Shaping a minibinder against an archaeal sliding clamp

A tyrosine on a strand of this archaeal DNA polymerase sliding clamp meets the binder twice, through its ring and through its backbone. The clamp encircles DNA and tethers polymerases to it. All structures and binding outcomes here are computational estimates, and none has been measured.

Target sequence: MRLIESSASDTPLPKISYDAKIGLTSTAFDKILGDVQVVSDYLTITATPSKAEFSGKGDSGEVVIDLEKGMEELTDISVEQDSTGTYSLEYLNPIVKAVGTSAGSVTCEYSTAKPLRIEFKVANMGRIHFYLAPRVES

Starting minibinder, 73 residues: SEDDLLAFLLSGENAFVRIDKFIASNEEEERLALRIIRKLIEHFPKNAEIRFSRKELPDGKSRFDMEILKYPQ

The two are predicted to dock like this:
Amino acid sequence: MRLIESSASDTPLPKISYDAKIGLTSTAFDKILGDVQVVSDYLTITATPSKAEFSGKGDSGEVVIDLEKGMEELTDISVEQDSTGTYSLEYLNPIVKAVGTSAGSVTCEYSTAKPLRIEFKVANMGRIHFYLAPRVES
Amino acid sequence: SEDDLLAFLLSGENAFVRIDKFIASNEEEERLALRIIRKLIEHFPKNAEIRFSRKELPDGKSRFDMEILKYPQ
């Protein structure tokens, strides 16, 4: 591990225009990741204006979890265009394990073929931003 | 820069994490901030570039900042 002292807190965040924004409770997100990782190393997010779907598919089966508008777990949903993204749990799990339920809410923003942006709001202390490149299909 | 970070994210299965301006106002919040930072450092895959800063503010609060740049293994 290499520690470098710097004032990196002022690094601008990427300006990415996203087609989908999904807000959910951190407890729901953690449970979803836990359920999906039973069958897959990847999380697929599919969003329409009224539903966010989290899924994984592997040799042992498929997990599909739908959060529909009106459910307590889905705190926000805004979709300009139907969008699907697939992302590695290898990177998502460490973030969720580190933050856990210390964050009240999680916001996911993505578009097909663009980096996933995740924001955790941690009490009154601040926020954690996480950007993850989508899985490359080839 | 913003463009450099975006290029990094699009050049492969890369990840970027930022904790900025985490303000811990008491011992409980400080322990939580340190726990989150330790878990990120401990559990993130190898081949990551990590920047970390801790500053004590004039009023006795602590400010934490962190960035992680992660490349594919």
């Amino acid at each position: 591990m290499r520690l470098i002292e710097s004032s990196a807190s002022d690094t601008p965040l990427p300006k990415i225009s996203y087609d989908a924004k999904i807000g959910l409770t951190s407890t729901a997100f953690d449970k979803i990741l836990g359920d999906v990782q039973v069958v897959s190393d990847y999380l697929t997010i599919t969003a329409t204006p009224s539903k966010a779907e989290f899924s994984g598919k592997g040799d042992s089966g498929e997990v599909v979890i739908d959060l529909e508008k009106g459910m307590e777990e889905l705190t926000d949903i805004s979709v300009e265009q139907d969008s699907t993204g697939t992302y590695s749990l290898e990177y998502l799990n460490p973030i969720v394990k580190a933050v856990g339920t210390s964050a009240g809410s999680v916001t996911c923003e993505y578009s097909t073929a663009k980096p996933l942006r995740i924001e955790f709001k941690v009490a009154n202390m601040g926020r954690i931003h996480f950007y993850l490149a989508p899985r490359v299909e080839s | 820069s913003e463009d450099d970070l975006l290029a990094f994210l699009l050049s492969g299965e890369n990840a970027f994490v930022r904790i900025d301006k985490f303000i811990a106002s008491n011992e409980e919040e400080e322990r939580l901030a340190l726990r989150i930072i330790r878990k990120l450092i401990e559990h993130f895959p190898k081949n990551a570039e990590i920047r970390f800063s801790r500053k004590e503010l004039p009023d006795g609060k602590s400010r934490f900042d962190m960035e992680i740049l992660k490349y594919p293994q």

That tyrosine is the target's Tyr131. The binder's first strand forms backbone hydrogen bonds with it and with Met125, His129 and Ala133. The binder's first helix lies against the target's Pro14, Ile16 and Pro115, while its second covers the target's helix from Pro94 to Val99.

What happens with I41L+I50V? The calculation has no preference. Binder position 41, in the second helix, has no lasting target contact either way, and position 50, in the second strand, gives up only a glancing touch on the target's Arg2. The starting design remains the running best.

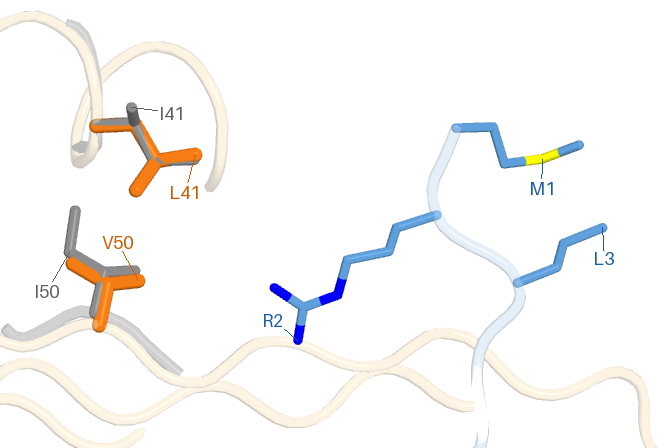
I50V and I41L near the target's Met1, Arg2 and Leu3, with old side chains gray, new ones orange and target residues blue. Only one of the repeated predictions is pictured each time, with dashes for its possible hydrogen bonds; only those that persist from model to model count as bonds in the text.

How does L9I fare? It comes out level and is not kept. In the first helix, isoleucine preserves leucine's contacts with the target's Pro115 and Tyr131 and adds Pro14, while binder Glu2 leaves the target's Lys15. Either hydrophobic isomer seems to fit.

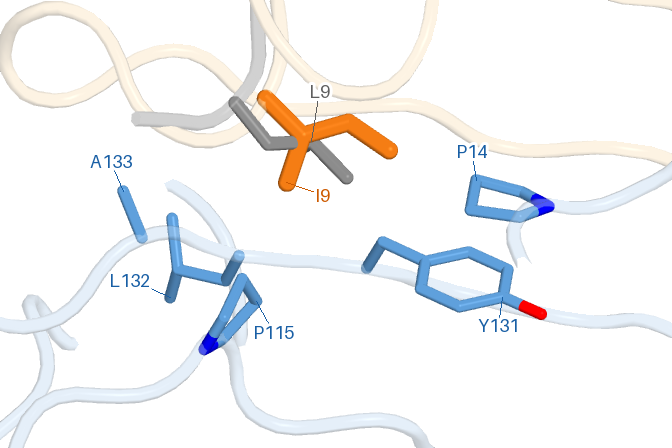
L9I with the target's Pro14, Pro115 and Tyr131.

What does F22I do? The prediction hardly moves, so the running best stands. On the first strand, isoleucine still covers the target's Val122 and Met125 through Arg127, losing only Ile128. An aromatic ring appears dispensable here.

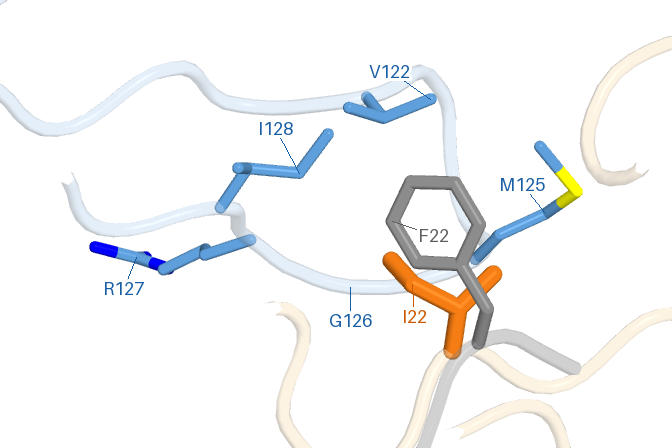
F22I beside the target's Val122, Met125 and Ile128.

And F16Y+F22L? The calculation favors this variant, which becomes the running best. Binder Tyr16 keeps phenylalanine's backbone pairing and packing with the target's Tyr131. Leu22 covers less than the ring did, retaining the target's Met125 and Gly126. These contacts do not explain the gain, and neither edit can be credited alone.

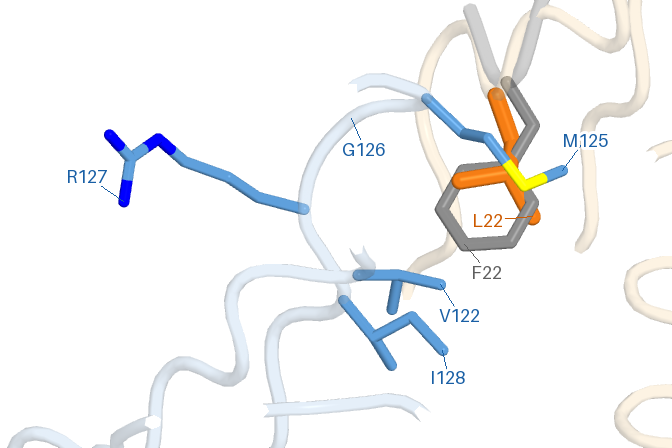
F22L beside the target's Val122, Met125 and Gly126.

What comes of E29M+L40E? It is strongly disfavored and set aside. In the second helix, Met29 only grazes the target's Met125, where glutamate rested. Leu40 lay against the target's Ile95 and Ala98; Glu40 instead hydrogen-bonds to the Ile95 backbone, and binder Phe44 loses Ile95. A charge in this hydrophobic patch is a plausible cost.

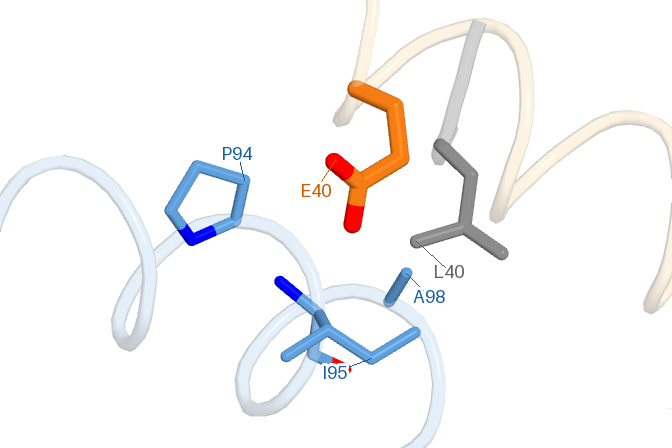
L40E against the target's Pro94, Ile95 and Ala98.

Does Q73N matter? It is favored by the calculation and carried forward. The binder's terminal glutamine had no stable partner, whereas asparagine hydrogen-bonds to the target's Glu90. The shorter side chain probably positions its amide better for that carboxylate.

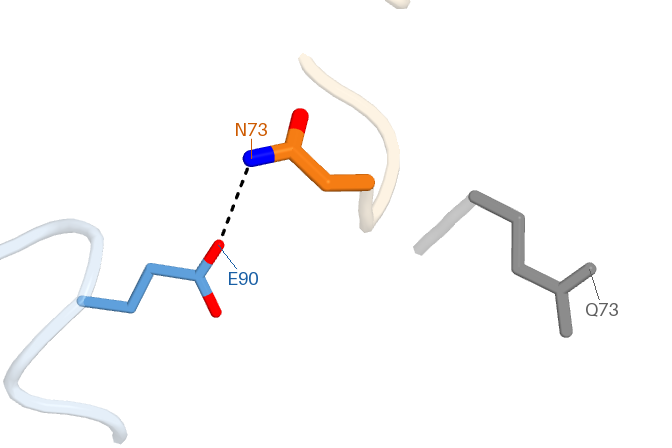
Q73N with the target's Glu90.

Where does D4A+L5I+K21G+L32I lead? The calculation favors it, and all four edits join the running best. In the first helix, position 4 stays off the target, while Ile5 adds the target's Thr11 to leucine's contact with Pro14. Strand residue Gly21 skims the target's Met125 and Gly126, as lysine did. In the second helix, Ile32 trades the target's Ser102 for Met125. Binder Glu2 also gains a salt bridge to the target's Lys15. Both helices may sit more snugly, but no single edit is isolated.

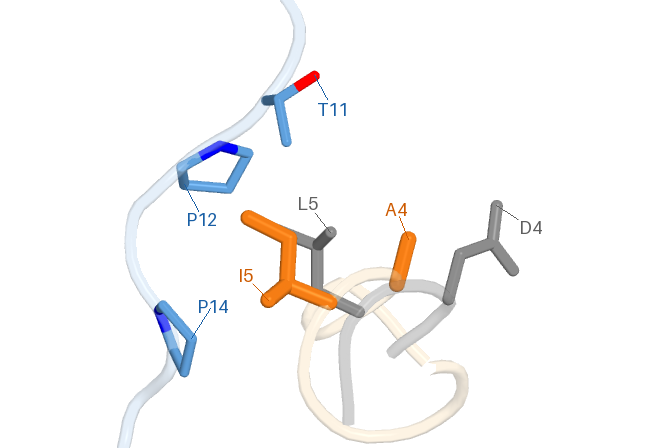
L5I and D4A near the target's Thr11, Pro12 and Pro14.

What about D3E+I5L+L40K+E67I? This variant is heavily disfavored and dropped. Binder Leu5 gives up the target's Thr11, and Lys40 leaves Ile95 and Ala98 for Ile128. Binder positions 3 and 67 make little or no contact. Charge at position 40 is again a suspect, though other changes accompany it.

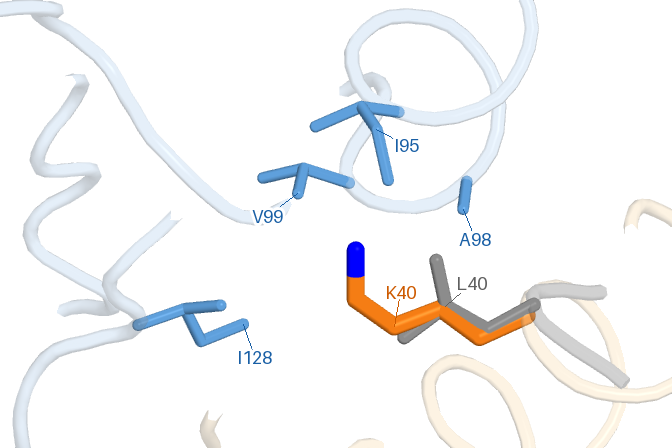
L40K among the target's Ile95, Ala98 and Ile128.

How is E2K+E13F+D20E+L22E judged? The calculation strongly disfavors it, leaving the running best in place. Binder Lys2 loses the salt bridge to the target's Lys15, as expected for like charges. In the loop before the first strand, Phe13 abandons glutamate's hold on the target's Arg135 and Val136. Binder Glu20 and Glu22 make backbone bonds to the target's Arg127 and Met125, but leucine's packing is gone. The binder also repositions, so blame is hard to assign.

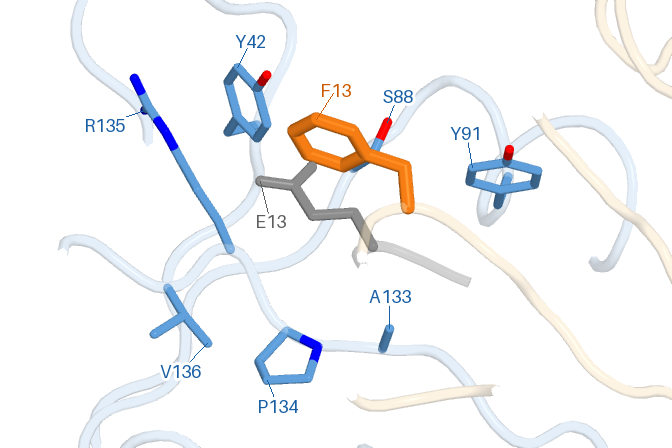
E13F near the target's Tyr91, Arg135 and Val136.

What follows from V17I+F44Y? The result is essentially a tie, and neither edit is kept. On the first strand, Ile17 retains the target's Phe130 but loses Ile95. In the loop after the second helix, Tyr44 stays against the target's Pro94 and replaces packing against Tyr91 with hydrogen bonds to the Tyr91 and Ile95 backbone. Gains and losses may cancel.

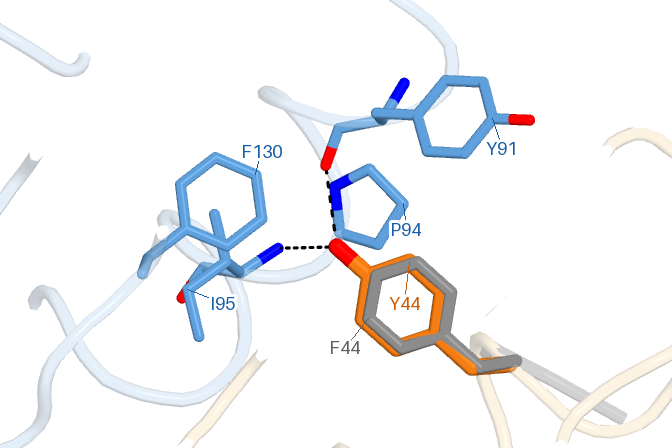
F44Y with the target's Tyr91, Pro94 and Ile95.

How does L9M+I19R+L40A+E67K compare? It is sharply disfavored and discarded. Binder Met9 keeps the target's Tyr131 but exchanges Leu132 for Pro115 and Ala133. Strand residue Arg19 leaves the target's Ile128 to bond with the Ala8 backbone, Ala40 scarcely reaches the target's Ala98, and position 67 stays clear. The binder settles differently, perhaps because two hydrophobic supports vanish together.

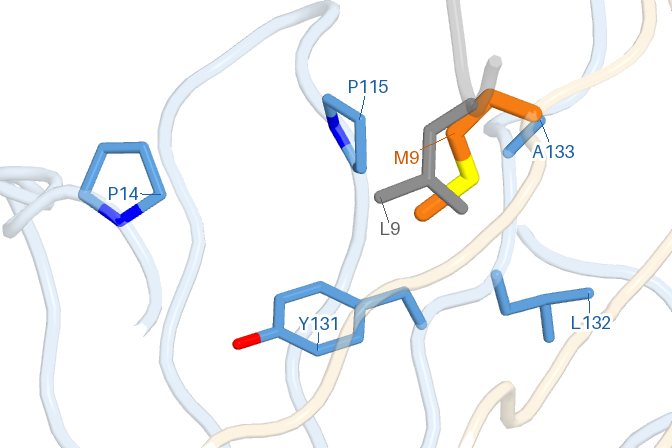
L9M with the target's Pro115, Tyr131 and Leu132.

What is the verdict on L9A+L40M+R51Q+D65E? The calculation disfavors it by a wide margin, and it is not adopted. Binder Ala9 loses the target's Tyr131 and Leu132, whereas Met40 keeps Ile95 and Ala98 and adds Ile128. Binder strand positions 51 and 65 remain out of contact. The binder moves, and the shrunken side chain at position 9 is a likely, unproven cause.

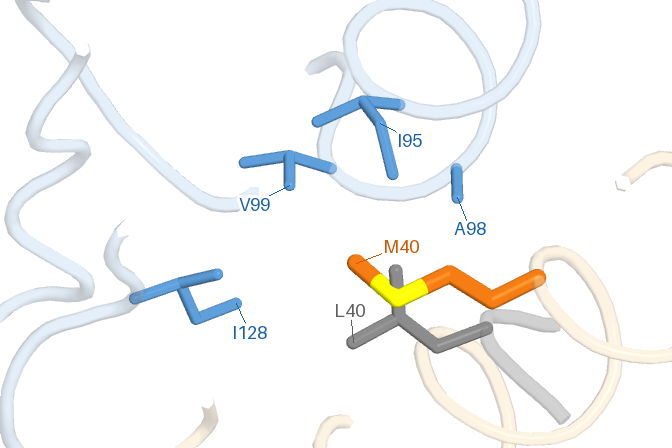
L40M among the target's Ile95, Ala98 and Ile128.

Does R18L+H43A change anything? It is neither favored nor disfavored, so the running best holds. Binder Leu18 loses arginine's contacts with the target's Thr11 and Leu13, but keeps the backbone pairing with His129 and now rests against it. In the second helix, Ala43 meets the target's Pro94 as histidine did. Neither original side chain looks essential.

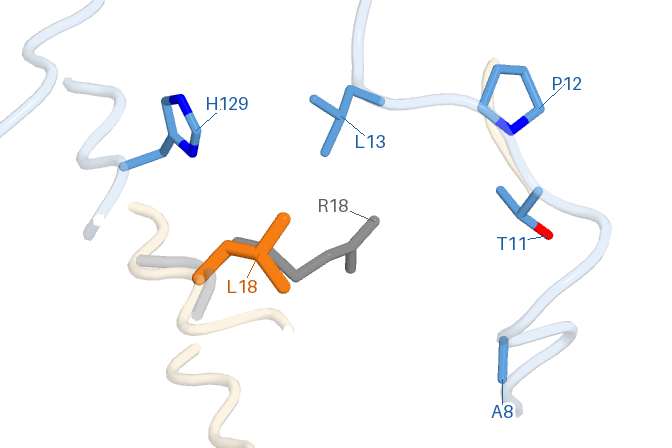
R18L beside the target's Thr11, Leu13 and His129.

What does F44Y do alone? The calculation is indifferent, and the edit is left out. Binder Tyr44 swaps packing against the target's Tyr91 for a bond to its backbone, keeps Pro94 and adds Ile95. The hydroxyl is accommodated without evident benefit.

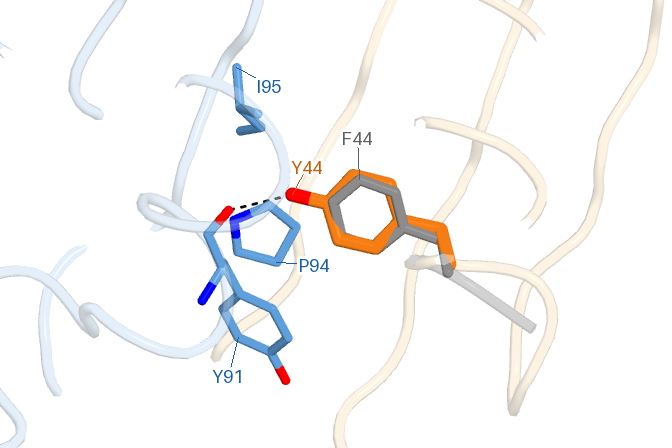
F44Y beside the target's Tyr91, Pro94 and Ile95.

And S25K+F44Y? The outcome is about even, with neither edit retained. Binder loop residue Lys25 bonds to the backbone of the target's Asn124, where serine had no partner, and Tyr44 again bonds to the target's Tyr91 backbone. Binder Glu2 loses its salt bridge. Extra hydrogen bonds need not improve predicted binding.

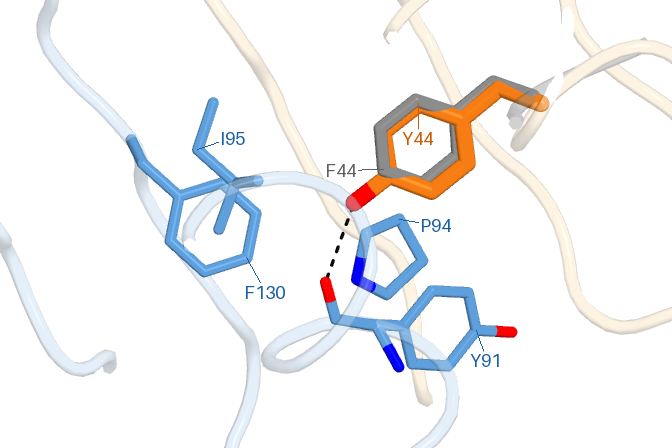
F44Y near the target's Tyr91, Pro94 and Phe130.

Where does E13D+G21L+F52Y+S53N land? It is disfavored by the calculation and passed over. The binder's shorter Asp13 forms a salt bridge with the target's Arg135 but loses Val136. Binder Leu21 makes only light contact, like glycine. On the second strand, Tyr52 and Asn53 let go of the target's Met1 and Leu3. The new ion pair apparently fails to offset these losses.

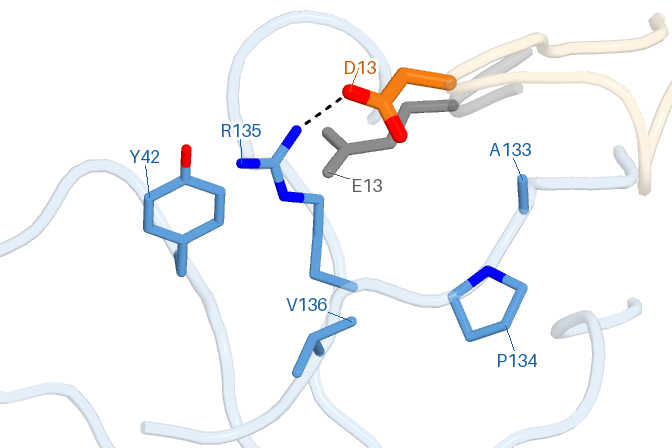
E13D with the target's Pro134, Arg135 and Val136.

What results from L9F+L10I? The calculation comes out strongly against it, and the running best stays. Binder Phe9 adds the target's Pro115 and Ala133 to Tyr131 and Leu132, but Ile10 loses Pro115. The polar links from binder Glu2, Glu13 and Asn73 also disappear. The bulky ring or the branched neighbor may unsettle the first helix.

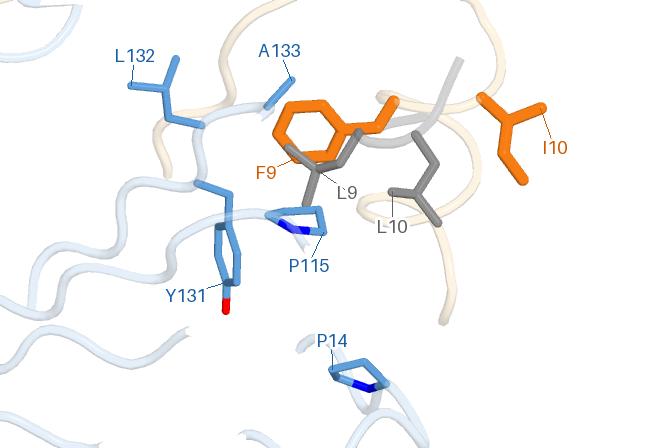
L9F and L10I near the target's Pro115, Tyr131 and Leu132.

How about A15G+G21W+F44L+K70R? It is strongly disfavored and goes no further. Without alanine's methyl, strand residue Gly15 loses its seat against the target's Tyr91 and Phe130, and binder Leu44 leaves Tyr91 and Pro94. Binder Trp21 merely brushes the surface, while Arg70 meets the target's Tyr91 as lysine did. Thinner packing around that tyrosine could explain the drop.

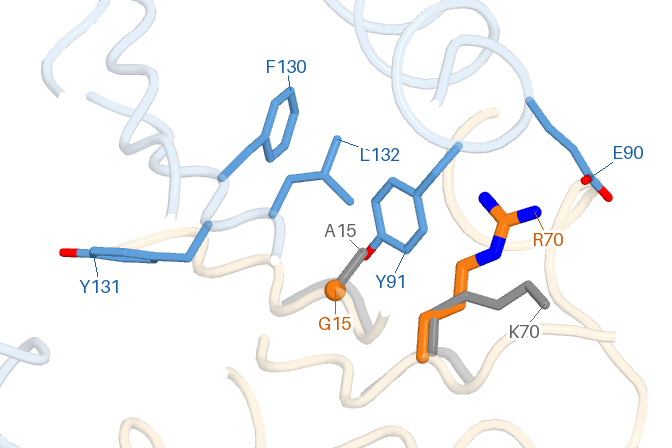
A15G and K70R around the target's Glu90, Tyr91 and Phe130.

What does E13D+D20L bring? The calculation disfavors it heavily, and it is not kept. Binder Asp13 loses glutamate's contacts with the target's Arg135 and Val136, this time without a compensating salt bridge. Binder Leu20, like aspartate, only skirts the target's Leu13 and Arg127. Reduced reach at position 13 may matter, though the edits are not separated.

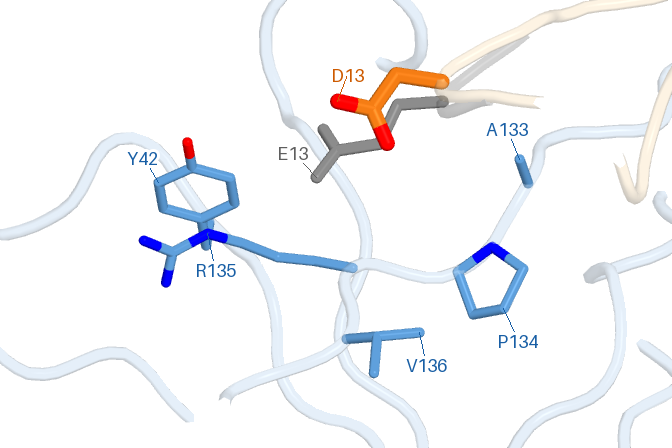
E13D near the target's Ala133, Arg135 and Val136.

The best design overall carries D4A+L5I+F16Y+K21G+F22L+L32I+Q73N. The calculation strongly favors it over the start and models its interface with confidence.

Final sequence: SEDAILAFLLSGENAYVRIDGLIASNEEEERIALRIIRKLIEHFPKNAEIRFSRKELPDGKSRFDMEILKYPN

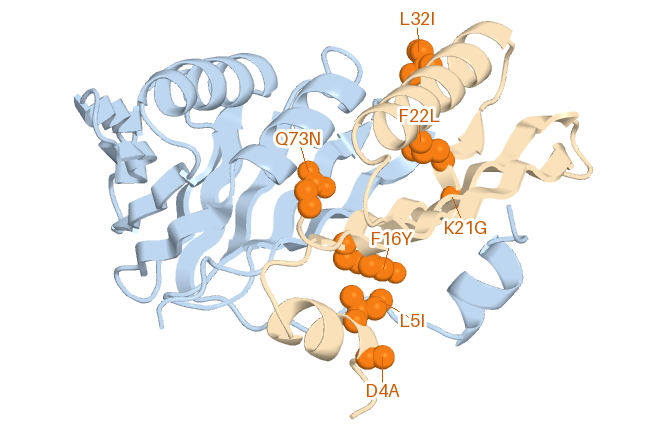
The final complex, with the target pale blue, the binder pale orange and side chains that differ from the start as orange spheres.

The predictions favor a binder that pairs a strand with the target from Met125 to Ala133 and flanks it with hydrophobic side chains. Binder Ala15, Val17 and Ile19 cover the target's Tyr91, Ile95, Phe130 and Ile128, Tyr16 meets Tyr131, and Leu22 and Ile32 meet Met125. Leucine or isoleucine suits binder position 9 against the target's Tyr131, with Leu10 against Pro115. Binder Leu40 suits the target's Ile95 and Ala98, and either phenylalanine or tyrosine serves at 44 beside Pro94.

At the edges, the predictions favor binder Asn73 facing the target's Glu90 and a full-length Glu13 reaching Arg135 and Val136. The binder Glu2 salt bridge can be lost without a clear penalty. They caution against charge at binder positions 19, 22 and 40, shrinking positions 9, 15 or 40, and replacing Glu13, although each warning comes from variants with several edits.